# Mutating a minibinder against a DUF4296 protein

The site on this DUF4296 domain-containing protein from Catalinimonas alkaloidigena posed a problem of mixed chemistry. Its largely helical surface set leucines and tyrosines among charged and amide side chains, so a binder had to cover greasy patches without stranding polar groups.

Target sequence: MWLGSCTPETDIQSGVPPEGLIDQQTMVDILIDIHLAEARANQLNIPPDSAAWYYRYQQEQILQDYGLDSARFRESYNYYLQNVPLIDEIYGALVDSLSAREARNQAVQRVPSLDSIRNAK

Starting binder, 91 residues: RRRLSKRLRALLEIAREAGGGPSPSLLALLAELARQGDRDAVEVLRELAREGRGRDAYRAIRDFVESSDDPESVRAYRSIRDAFFFDFFDD

The two are predicted to dock like this:
Amino acid sequence: MWLGSCTPETDIQSGVPPEGLIDQQTMVDILIDIHLAEARANQLNIPPDSAAWYYRYQQEQILQDYGLDSARFRESYNYYLQNVPLIDEIYGALVDSLSAREARNQAVQRVPSLDSIRNAK
Amino acid sequence: RRRLSKRLRALLEIAREAGGGPSPSLLALLAELARQGDRDAVEVLRELAREGRGRDAYRAIRDFVESSDDPESVRAYRSIRDAFFFDFFDD
Repeated sequence: MWLGSCTPETDIQSGVPPEGLIDQQTMVDILIDIHLAEARANQLNIPPDSAAWYYRYQQEQILQDYGLDSARFRESYNYYLQNVPLIDEIYGALVDSLSAREARNQAVQRVPSLDSIRNAK
Repeated sequence: RRRLSKRLRALLEIAREAGGGPSPSLLALLAELARQGDRDAVEVLRELAREGRGRDAYRAIRDFVESSDDPESVRAYRSIRDAFFFDFFDD
């Protein structure tokens, strides 16, 4: 995620989130979409010199689908990163969701009707 | 105590099982945590370097950061590269 431009010069915001903070569930959903898009891009054999542009383009398209821009996403992500319990909850939910998706893929020979109905993301 | 590093290692394992290597977004998070002094993030990055699979993704993140016109981000990633990645760059 794009955190490298931020420095700790901003005060720690204990318990006071920025205005327009993206809520934790939406952050998880965005990160799931980003991870899946990156996995698909890796399978396209994009030349490495072009890959950065492609990943950025994909991320911008995902954020646009949520009605968000990169600045708001980055500001929200930086807030969560500086609040370790919150960022841990976000990435825990992300791991759980991706692990469940992986298990469904590996169980391809199973009866898919119930899994198809309960496929959340 | 180190719940976040457990999550990061789980994400790396999921990516490894998918055959693609770590995602640029995961590498950017690891690099930022390493810049902040998180020793577990440094060790995860060193493991990725030994495996060779993180090199292409790391280069993609470097190129994305440099294209953002943010010299502070570029300097941060170069500092991490010099401290923790021996042979990631093609030049």

Every structure and outcome here is a prediction, with no affinity measurement behind it. Each mutant was built on the current lead, the best design up to that point, and compared with it. Mutations were always in the binder, and the partners a binder residue touched were always in the target.

## I14->K, S25->T, A28->D

The starting design had no reliable placement on the target, so I14, S25 and A28 had no assignable partners. This mutant ranked worse and was dropped. It also lacked a credible pose, leaving no structural explanation.

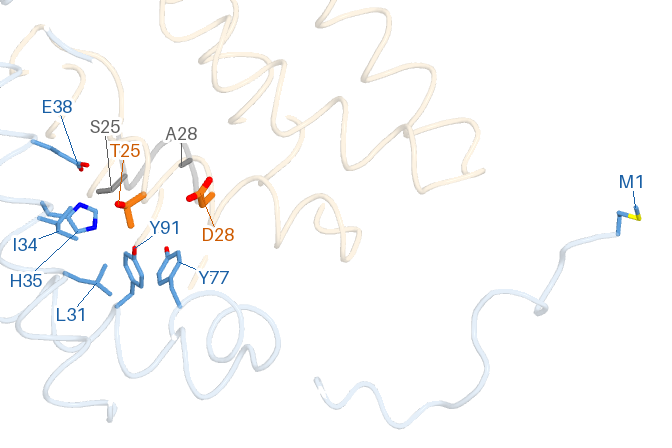
S25->T and A28->D near target H35, E38 and Y91, with old side chains gray, new ones orange and target residues blue. Dashes in these pictures mark polar contacts in a single prediction; only those that persist from model to model count as bonds in the text.

## G21->F, I61->E, D70->E, E72->N

These mutations fell in two loops and helices 4 and 5, again at positions without known partners. Predicted binding was weaker, and the starting design stayed. The placement remained too uncertain to interpret.

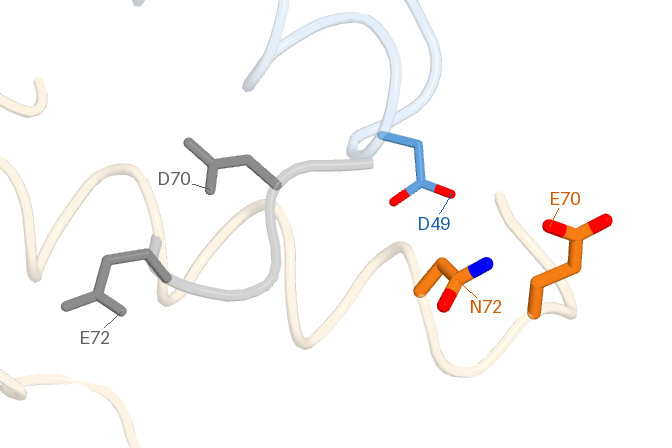
E72->N and D70->E with target D49, the old binder overlaid on the new pose.

## G20->L, R55->P, D56->S

One loop glycine and two helix 4 residues changed, none with a defined partner. The mutant ranked far better and became the current lead. A credible pose emerged, with L20 against target A39 and R40, P55 grazing N42, and S56 making no lasting contact. Leucine plausibly supplied a nonpolar anchor that glycine could not, although no mutation was tested alone.

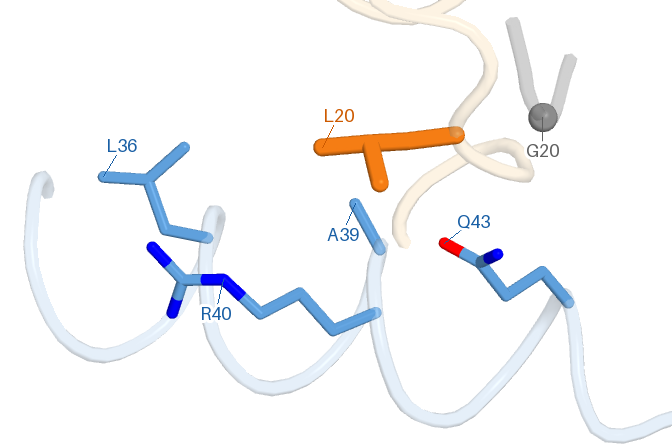
G20->L beside target L36, A39, R40 and Q43, the old binder overlaid on the new pose.

## I14->T

In helix 1, I14 rested against target L98 and S99. With threonine, the modelled interaction got weaker, so isoleucine stayed. T14 reached only L98. Binder L11 and L26 lost contacts, and S23 traded its hydrogen bond to E38 for simple packing. A smaller, polar side chain probably covered this patch less well.

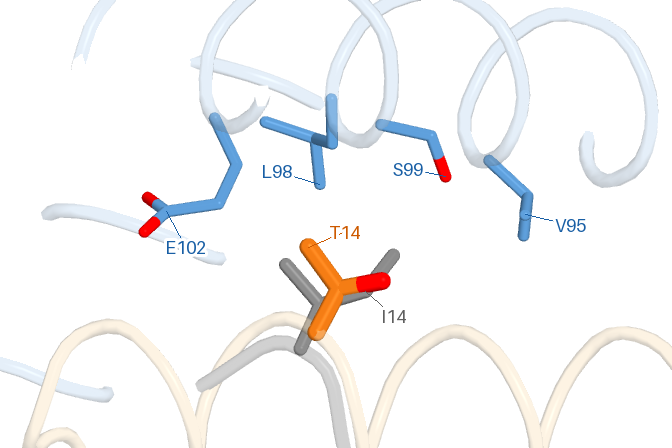
I14->T with target V95, L98, S99 and E102.

## R1->K, L26->H, F84->V, F88->P

R1 lay against target V84 and L26 against H35, while binder F84 made a backbone hydrogen bond to R74 and F88 had no regular partner. The ranking was essentially unchanged, and the mutant was not kept. H26 leaned on Y91 and hydrogen-bonded to it, but the other new residues only brushed the target. Binder S23 left H35 and L29 left Y91, so gains and losses may have cancelled.

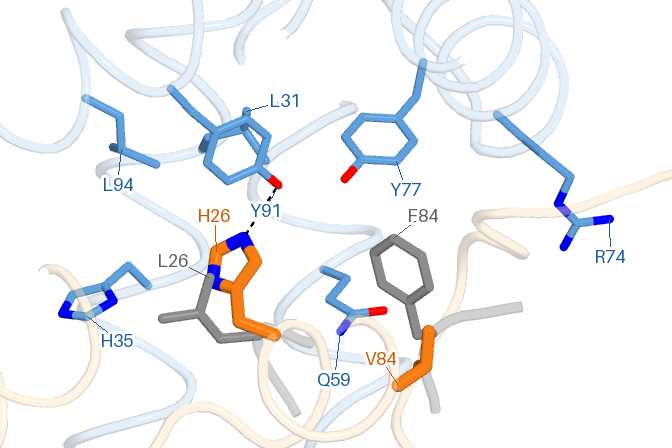
L26->H and F84->V with target residues including H35, Q59, R74 and Y91.

## R62->H, S79->Y, A83->N, F86->D

R62 had no lasting contact. In helix 5, S79 grazed target P48 and A52, A83 sat against A52, and the F86 backbone hydrogen-bonded to R74. Predicted binding was stronger, and all four mutations were carried forward.

None of the new residues held onto the target. Instead the pose shifted, giving binder R59 a hydrogen bond to N45 and bringing D63 onto A51 and F64 onto Y55. Releasing helix 5 may have let helix 4 settle closer.

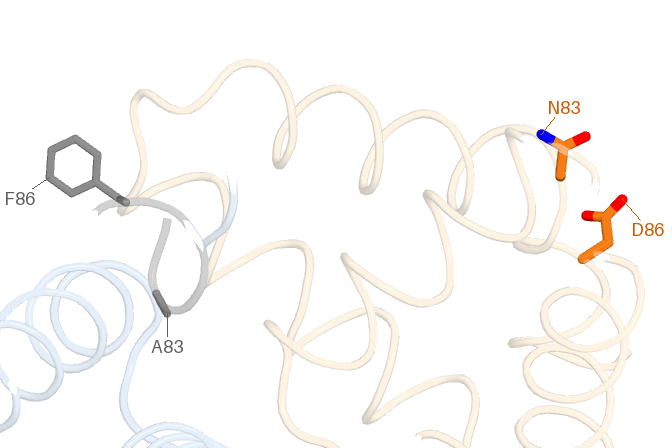
A83->N and F86->D, the old binder overlaid on the new pose, with no target residue close enough to draw.

## R3->K, L11->M, P22->L, L29->F

R3 formed a salt bridge with target D88, and the P22 backbone hydrogen-bonded to N42. L11 covered Y91, L94 and V95, and L29 also met Y91. The mutant ranked far worse and was discarded. It no longer had a reliable pose, perhaps because several attachment points were disturbed together.

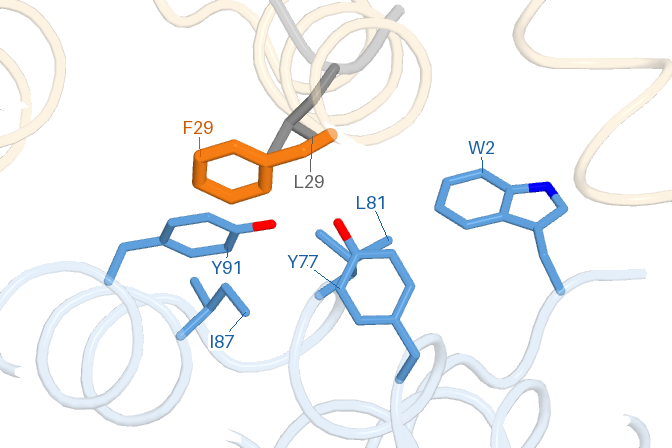
L29->F with target W2, Y77, L81, I87 and Y91.

## D63->R

D63, in helix 4, lay against target P48 and A51. Reversing its charge made the modelled interaction weaker, and aspartate stayed. R63 kept A51 and hydrogen-bonded to N42, but binder R59 lost its bond to N45. Aspartate may have helped position R59, one helical turn away, whereas a second arginine would repel it.

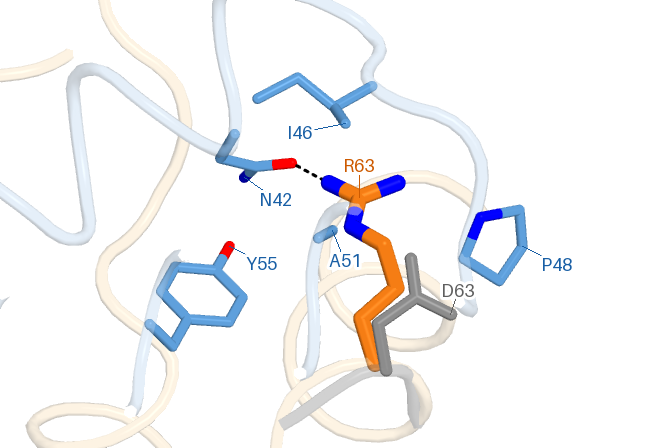
D63->R with target N42, I46, P48, A51 and Y55.

## A10->L

A10, in helix 1, touched target V95. Leucine left predicted binding about the same and was not adopted. L10 met only that same valine, suggesting that the extra bulk found little more to bury.

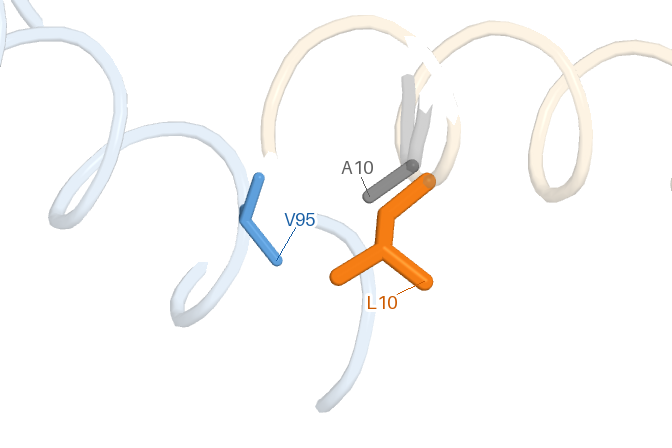
A10->L beside target V95.

## L11->M

This time L11, lying across target Y91, L94 and V95, changed alone. The mutant ranked worse, so leucine remained. M11 kept those partners and added H35, so the contacts did not explain the result. One possibility is that flexible methionine cost more to hold in place than branched leucine.

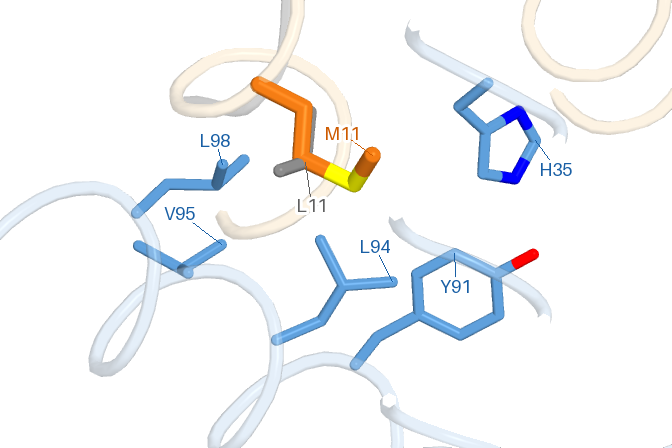
L11->M among target H35, Y91, L94, V95 and L98.

## P24->Q, A28->N, A60->G

P24 nestled against target E38 and Y55, A60 touched N42, and A28 had no regular partner. Predicted binding weakened, and the current lead stood. Q24 made a backbone hydrogen bond to E38 but left Y55, G60 skimmed P48, and N28 stayed free. The pose shifted, rearranging helix 1's contacts and breaking binder G21's backbone bond to A39. Losing proline's rigidity or putting glycine in a helix could each have contributed.

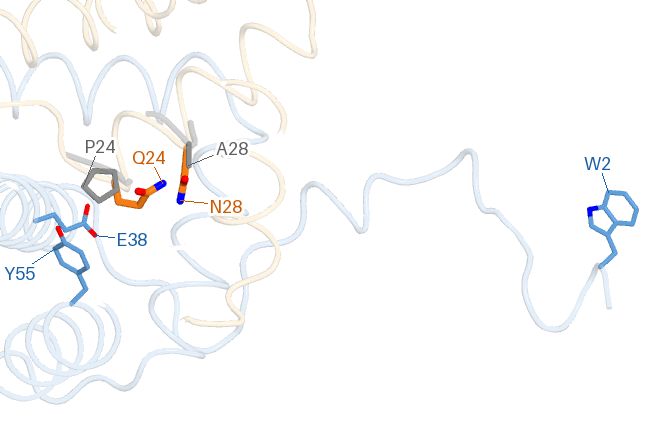
P24->Q and A28->N with target W2, E38 and Y55.

## D40->E, S56->P, A60->L

Binder D40 made no lasting contact, S56 brushed target N42, and A60 rested on it. The modelled interaction got weaker, and the mutations were dropped. L60 still met N42, while E40 and P56 had no partners. Binder D63 and S67 came away from A51 and A52, so the proline or the bulkier leucine may have displaced helix 4.

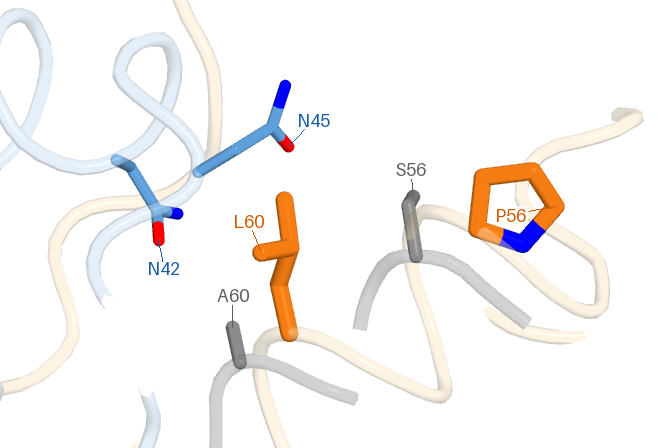
A60->L and S56->P near target N42 and N45, the old binder overlaid on the new pose.

## S25->E, E32->R, F64->S

S25 hydrogen-bonded to target E38 through both backbone and side chain, F64 lay against Y55, and E32 had no regular partner. Predicted binding was far weaker, and the mutant was rejected. No dependable pose remained. Placing a carboxylate beside E38 and removing an aromatic contact were both plausible causes, but they were not separated.

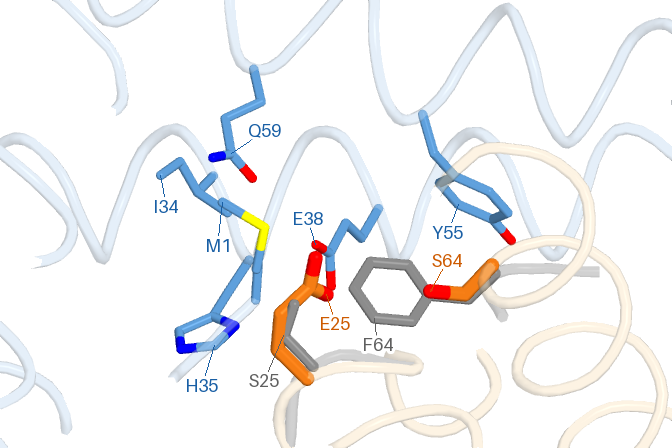
S25->E and F64->S near target H35, E38 and Y55, the mutant overlaid on the earlier pose.

## G21->D, A28->M, R59->M

G21 made a backbone-to-backbone hydrogen bond with target A39, and A28 was free. R59 lay along N45, hydrogen-bonding to it and to the I46 backbone. This mutant ranked far worse and was set aside.

D21 touched N42 instead, M59 only grazed P48, and M28 found no partner. Binder L20 also slipped from R40 to Q43. Methionine cannot donate arginine's hydrogen bonds, and aspartate may not have suited the glycine's loop shape.

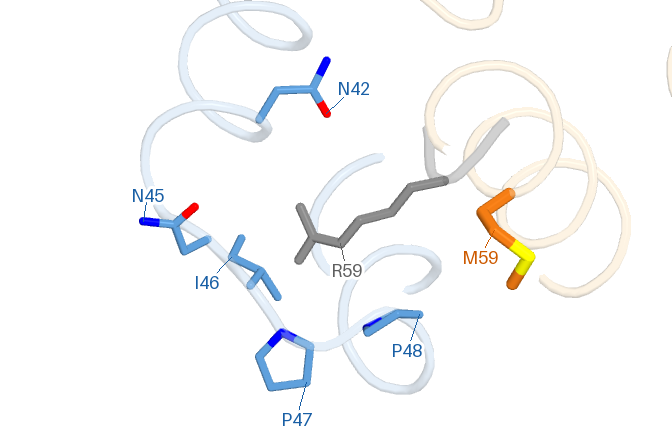
R59->M with target N42, N45, I46, P47 and P48.

## L26->A

L26, in helix 2, pressed against target H35. With alanine the modelled interaction got stronger, and this mutant became the current lead. A26 only brushed H35, while binder L11 moved onto that histidine, giving up Y91 and V95. The smaller side chain may have eased crowding, though the contacts alone showed no clear gain.

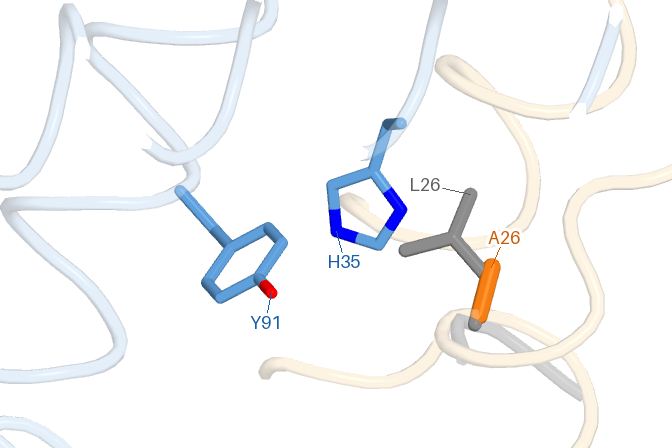
L26->A with target H35 and Y91.

## R2->Q, S23->V, L29->F, D63->F

R2 grazed target D88, and S23 hydrogen-bonded to H35 and E38. L29 lay against L81 and Y91, and D63 against P48 and A51. The mutant ranked worse and was not kept.

Q2 had no partner, V23 touched H35, E38 and A39, F29 added I87, and F63 kept aspartate's partners. Binder R7 gained contact with D88 and S25 a hydrogen bond to H35. These gains apparently did not offset losing serine's hydrogen bonds and the bond from binder R59 to N45.

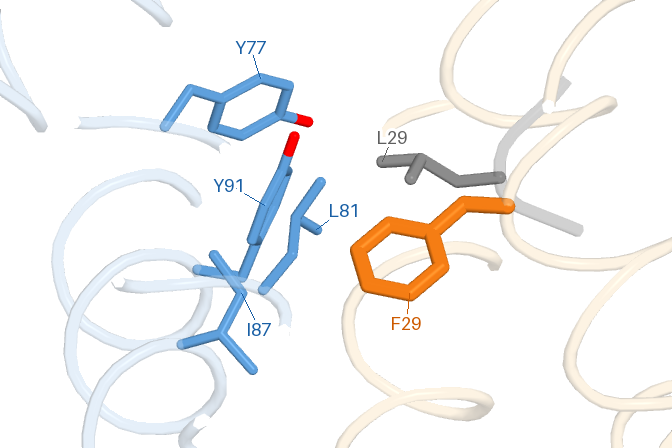
L29->F with target Y77, L81, I87 and Y91.

## K6->S, S56->G, A60->G, D63->R

K6 was free, S56 brushed target N42, A60 brushed N42 and Y55, and D63 rested on P48 and A51. Predicted binding was weaker, leaving the current lead in place. S6 and G60 had no partners, while G56 and R63 kept their predecessors' contacts. Binder L29 left Y91, and R59 lost N45, as with every replacement of D63. The glycines may also have loosened helix 4.

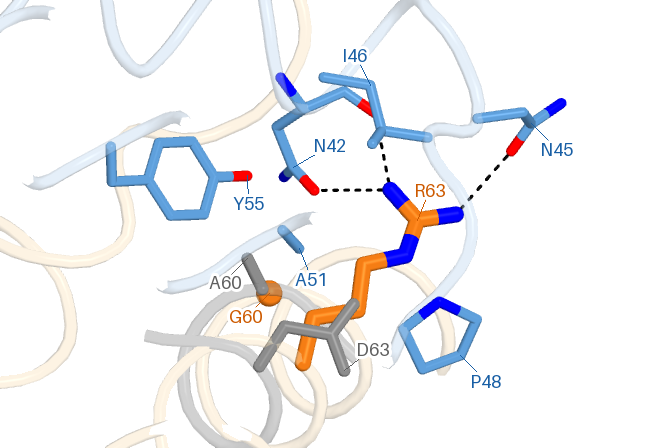
D63->R and A60->G with target N42, N45, P48, A51 and Y55.

## The final design

The best design carried G20->L, L26->A, R55->P, D56->S, R62->H, S79->Y, A83->N and F86->D. It ranked far better than the start, and its interface was predicted with confidence.

Final sequence: RRRLSKRLRALLEIAREAGLGPSPSALALLAELARQGDRDAVEVLRELAREGRGPSAYRAIHDFVESSDDPESVRAYRYIRDNFFDDFFDD

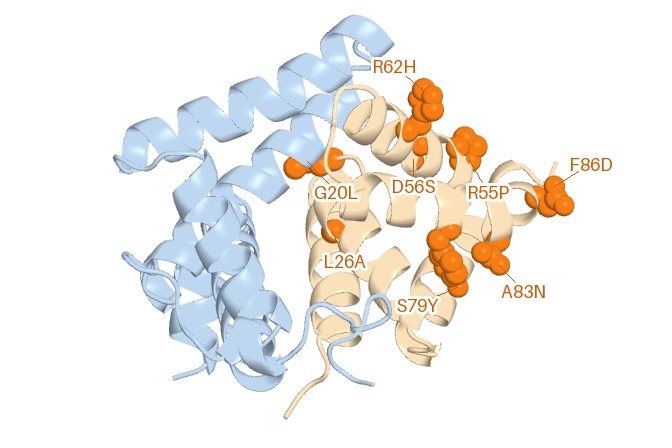
The final complex, with the target pale blue, the binder pale orange and side chains differing from the start as orange spheres.

## What this target wants from a binder

The predictions favored nonpolar cover for the target helix running from Y91 to S99, supplied by binder L4, the R7 side chain, L8, A10, L11, I14 and L29. Leucine beat methionine at position 11, and isoleucine beat threonine at 14.

Around target H35 to R40, they favored a leucine anchor at binder position 20, compact G21 and P24, hydrogen-bonding serines at 23 and 25, and a small residue at 26. From target N45 to Y55, they favored a hydrogen-bond donor at binder position 59, aspartate at 63 and an aromatic ring at 64, with S67 bonding to the A52 backbone. Many of these preferences rested on combined mutations or final contacts and remained tentative.

The predictions argued against arginine at binder position 63 and, less directly, against an acid facing target E38, glycines in helix 4, and trading hydrogen bonds for bulk. Touching more target residues did not by itself improve predicted binding.